Scientist: The target is L-2-amino-thiazoline-4-carboxylic acid hydrolase from Desulfovibrionaceae: MKEQPVSQLTRRCIEAELYGQLYETITEKLGKEAALEIIAENLRKTAFQAGQEFAALAQEKSLAHFATVVEIWKKGDAIEVADISIDGNTLSIEVVRCMYQESYRKMGLPEELCRMLSCSRDEPFAKGYSRKIRMERLTTLADGGNHCPFIFHWD

The starting nanobody, numbered sequentially, is: EVQLVESGGGLVQPGGSLRLSCAASDYSFEDYLFGWYRQAPGKGREFVAAIFTDGITLYADSVKGRFTISRDNSKNTVYLQMNSLRAEDTAVYYCAARDVDGGGEMYWGQGTQVTVSS

All structures and binding effects here are computed estimates, untested by experiment.

Suppose someone swaps in E105R in the binder's CDR3. Is that an upgrade for binding?

Colleague: No, a predicted downgrade. E105 has no steady target contact, and with arginine the model cannot place the binder confidently. The contacts don't explain why.

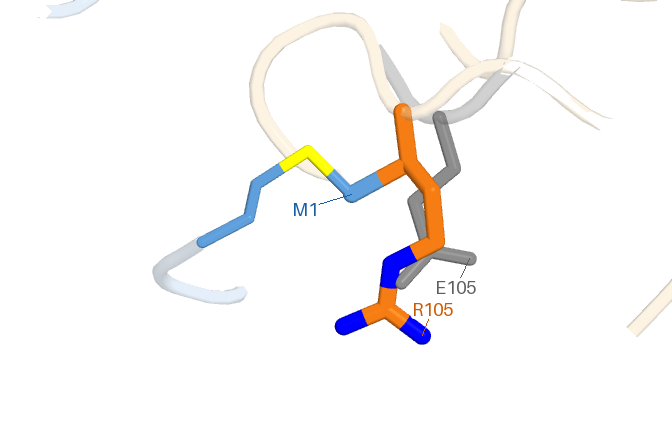
E105R near target M1, with the old side chain gray, the new one orange and target residues blue. Throughout, dashed lines are the polar contacts of just the one model drawn; a bond that most other predictions lack is treated as absent in the text.

Scientist: Is R98V, also in CDR3, a gain-of-affinity mutation?

Colleague: Yes, predicted affinity improves. Arginine's hydrogen bond to target H65 gives way to valine packing against target T68. Binder M106 gains contact with H65, while binder F52 loses target A67 and T68. A compact nonpolar group may suit this helical surface better than a long charged one. This becomes the running best.

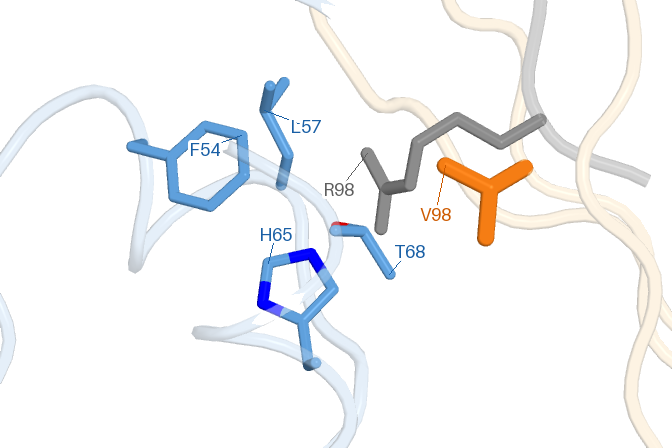
R98V with target F54, L57, H65 and T68.

Scientist: Would the CDR1 mutant L33I bind more weakly than the running best, or more strongly?

Colleague: Probably neither; the predictions are roughly equal. Both side chains rest against target T68 and E71, suggesting either nonpolar shape serves. L33 stays.

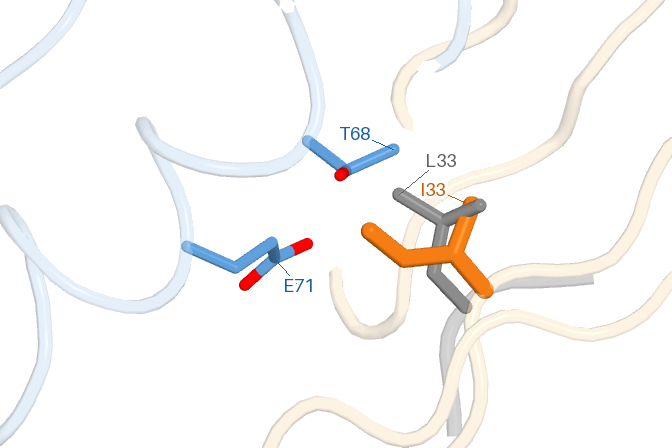
L33I with target T68 and E71.

Scientist: Classify M106K in CDR3 as affinity-enhancing, affinity-reducing or neutral.

Colleague: Strongly affinity-reducing, by prediction. Methionine lies against target A58 and H65, whereas the lysine mutant has no reliable docking position. Putting a charge into that contact is probably costly.

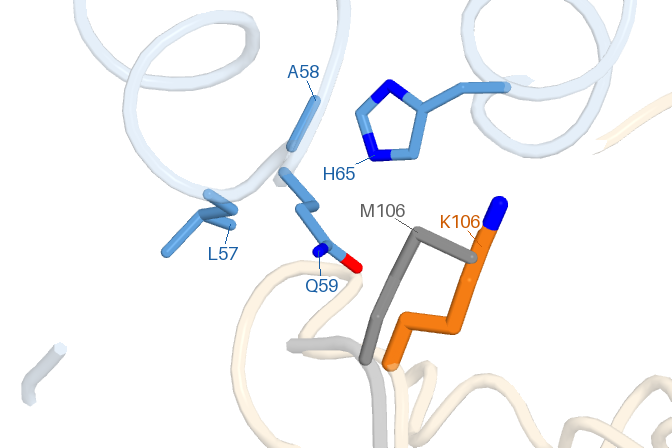
M106K with target L57, A58, Q59 and H65.

Scientist: With F52V in CDR2, would you call the result a stronger or weaker binder?

Colleague: Much weaker, as modelled. The phenylalanine ring covers target V70, E71 and I84, bridging a helix and a strand. Valine is presumably too short for that, and no convincing complex emerges.

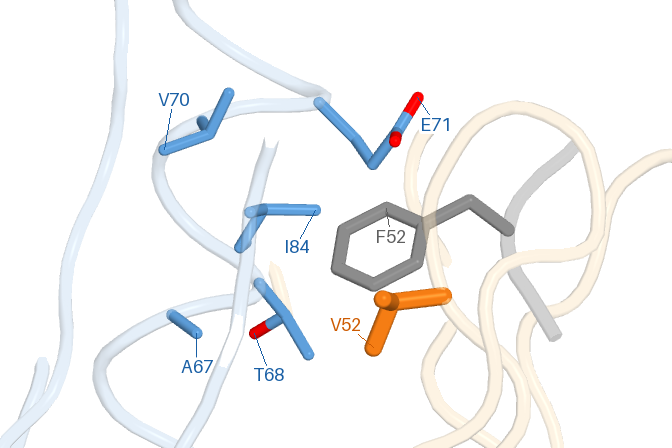
F52V with target A67, T68, V70, E71 and I84.

Scientist: Does G104R in CDR3 tend to improve or spoil binding?

Colleague: It is predicted to spoil it badly. Glycine just grazes target F54, L57 and H65, and arginine leaves the binder's placement uncertain. A bulky charge may fit poorly beside that largely nonpolar patch.

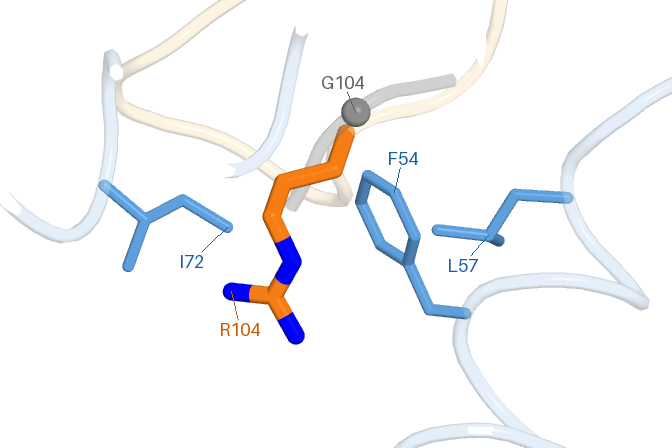
G104R with target F54, L57 and I72.

Scientist: Suppose we put L58Y into CDR2. Is that an upgrade?

Colleague: No, the prediction is more of a wash. Leucine sits against target I84, S85 and I86. Tyrosine keeps both isoleucines, trades S85 for A67 and hydrogen-bonds to the target's A64 backbone. Binder F47 and F52 also reach target I86 and K74, respectively. These additions bring no clear benefit, so L58 stays.

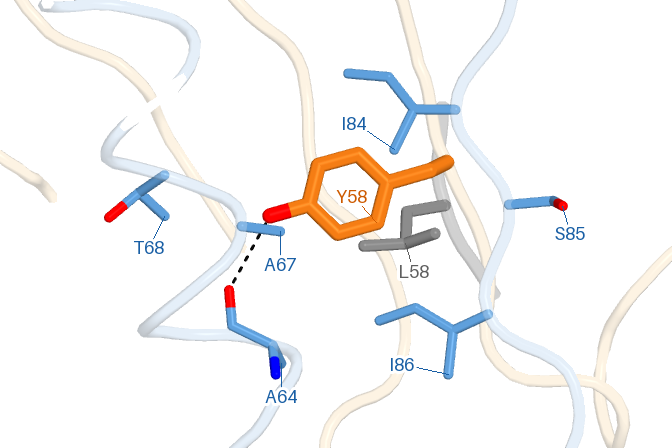
L58Y with target A64, A67, T68, I84, S85 and I86.

Scientist: Does F52H gain affinity?

Colleague: No, it sharply reduces predicted affinity. Phenylalanine's packing against target V70, E71 and I84 gives way to an unsettled binding position. Histidine is aromatic too, but probably too small and polar here.

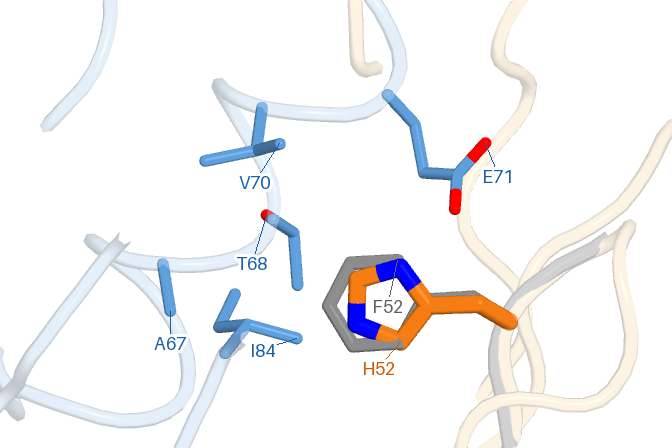
F52H with target A67, T68, V70, E71 and I84.

Scientist: Would G104T bind more weakly or more strongly than the running best?

Colleague: More weakly, the model suggests. Threonine packs against target F54, which glycine only brushes, but binder V98 loses target T68. Since arginine also fails here, the loop may need glycine's small size or flexibility.

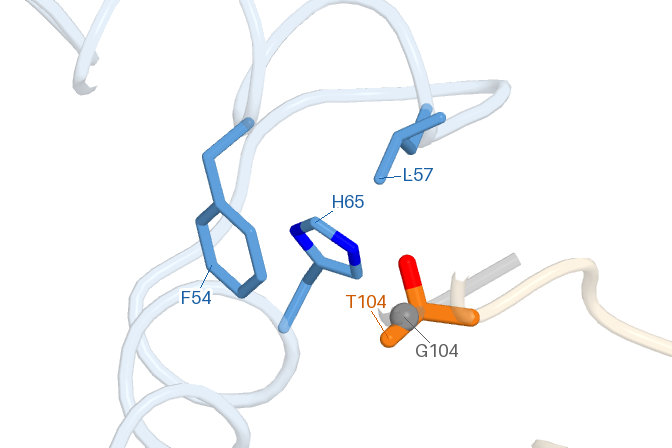
G104T with target F54, L57 and H65.

Scientist: How would you classify V98S together with G104T?

Colleague: Affinity-reducing, in the prediction. Threonine again meets target F54 and binder D101 picks up target P5, but serine has no steady contact to replace valine's with target T68. G104T is unfavorable alone, so serine's share is unclear.

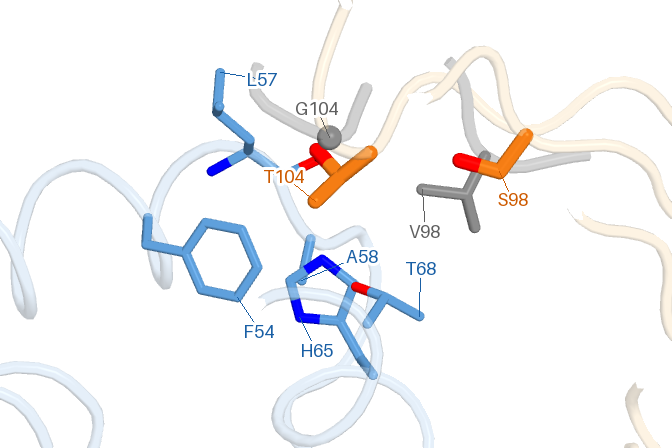
V98S and G104T with target F54, L57, A58, H65 and T68.

Scientist: If G102K and E105R are both made in CDR3, is the binder stronger or weaker?

Colleague: Stronger, as computed, and the pair joins R98V in the running best. The contacts offer no explanation. Glycine barely reaches target K2, lysine finds no steady partner, and position 105 only skims target L57 before and after. Binder D61 stops packing against target D87. E105R alone is unfavorable in the starting design, but that lacks V98, so neither mutation can take the credit.

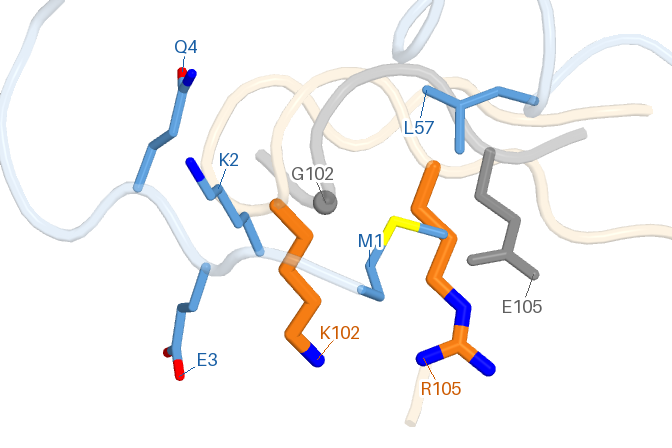
G102K and E105R with target M1, K2, E3, Q4 and L57.

Scientist: Does G103Y, next along the loop, improve or spoil binding?

Colleague: It is expected to spoil it. Glycine lightly touches target F54, L57 and I72. Tyrosine settles against L57 and binder D61 regains target D87, but binder V100 loses I72. The ring may gain its contact by displacing the loop.

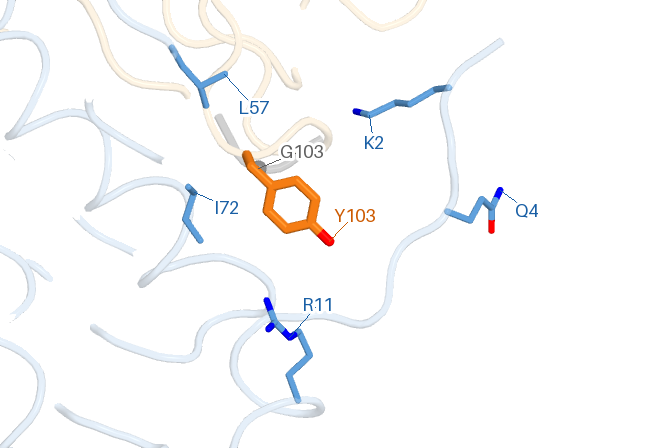
G103Y with target K2, Q4, R11, L57 and I72.

Scientist: Would D54E in CDR2 be an upgrade?

Colleague: No, a modelled downgrade. Aspartate forms a salt bridge with target K74, despite lying near the like-charged target E71. Glutamate loses that bridge and approaches another acid, target D77. One extra carbon seems to misplace the charge.

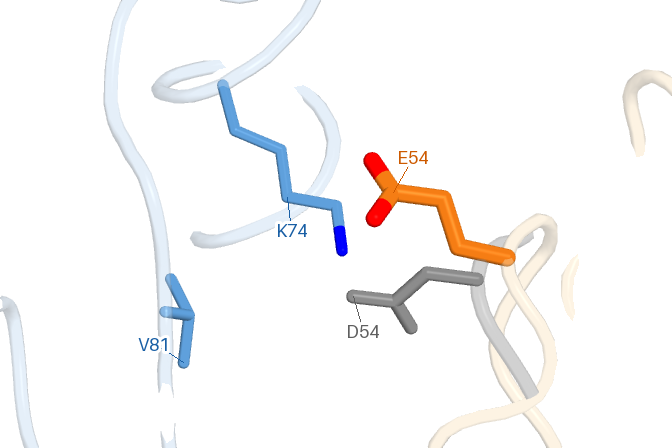
D54E with target K74 and V81.

Scientist: Is F52Y a gain-of-affinity mutation?

Colleague: Yes, computed affinity improves. In the running best, phenylalanine contacts target T68, E71 and I84. Tyrosine keeps the last two, exchanges T68 for V70 and hydrogen-bonds to the target's A67 backbone. Binder D54 also no longer lies close to target E71. Unlike valine or histidine, tyrosine preserves the six-membered ring, and its hydroxyl plausibly adds an anchor. It is carried forward.

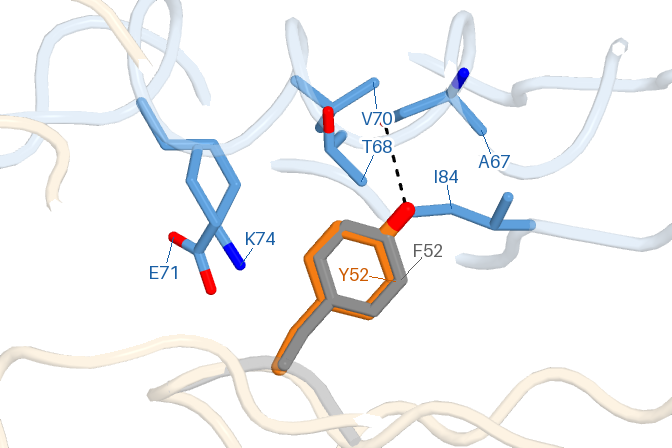
F52Y with target A67, T68, V70, E71, K74 and I84.

Scientist: Would L33N bind more weakly or more strongly than the running best?

Colleague: Far more weakly, according to the prediction. Leucine's packing against target T68 and E71 is replaced by a hydrogen bond to T68. Binder Y52 shifts its backbone partner from target A67 to A64, packing against A67 but losing V70 and I84, and binder D54 nears E71 again. Since isoleucine is tolerated, nonpolar bulk at 33 may help position Y52.

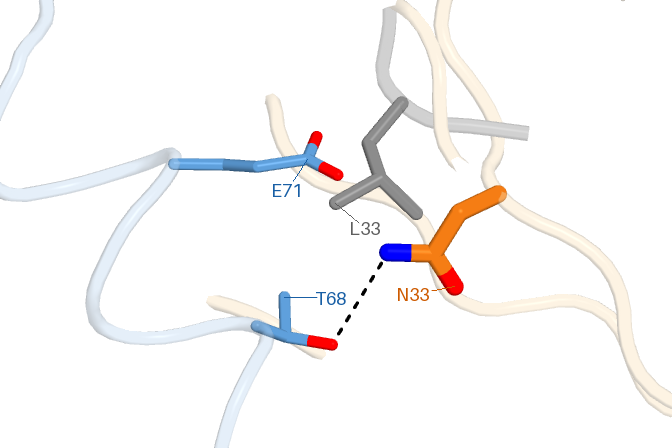
L33N with target T68 and E71.

Scientist: Which design is best overall?

Colleague: The one carrying F52Y, R98V, G102K and E105R. Its predicted binding is far better than the starting design's, with moderate confidence in the interface: EVQLVESGGGLVQPGGSLRLSCAASDYSFEDYLFGWYRQAPGKGREFVAAIYTDGITLYADSVKGRFTISRDNSKNTVYLQMNSLRAEDTAVYYCAAVDVDKGGRMYWGQGTQVTVSS

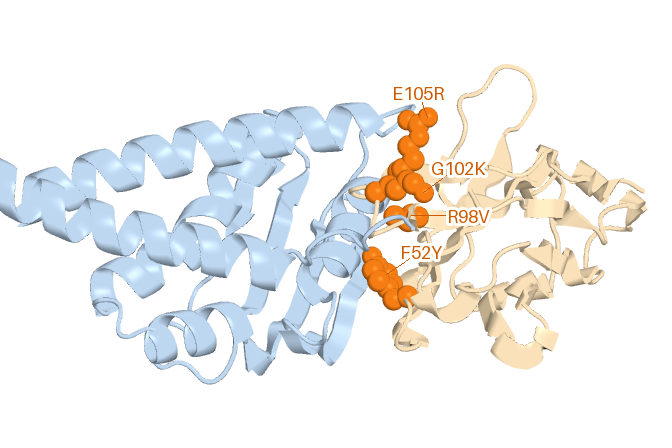
The final complex, target pale blue and binder pale orange, with the side chains that differ from the start as orange spheres.

Scientist: What does this target want from a binder?

Colleague: The predictions favor nonpolar packing on the target's helix around T68 and E71 and its strand around I84. On the binder, that means leucine or isoleucine at 33, tyrosine at 52, valine at 98, leucine or tyrosine at 58, and methionine rather than lysine at 106. Aspartate at 54 suits target K74. The K102 and R105 pair is favored, for unclear reasons.

Other modelled contacts are never varied. Binder F47, I56 and V100 add packing, T53 hydrogen-bonds to target E71, D61 and K64 bond to the target's backbone at G88 and I86, and D101 pairs with target K75.

The predictions argue against a smaller residue at binder position 52, a polar one at 33, a longer acid at 54, or bulk in place of G103 and G104. A new contact is no guarantee of improvement, especially when it costs a neighbor its packing.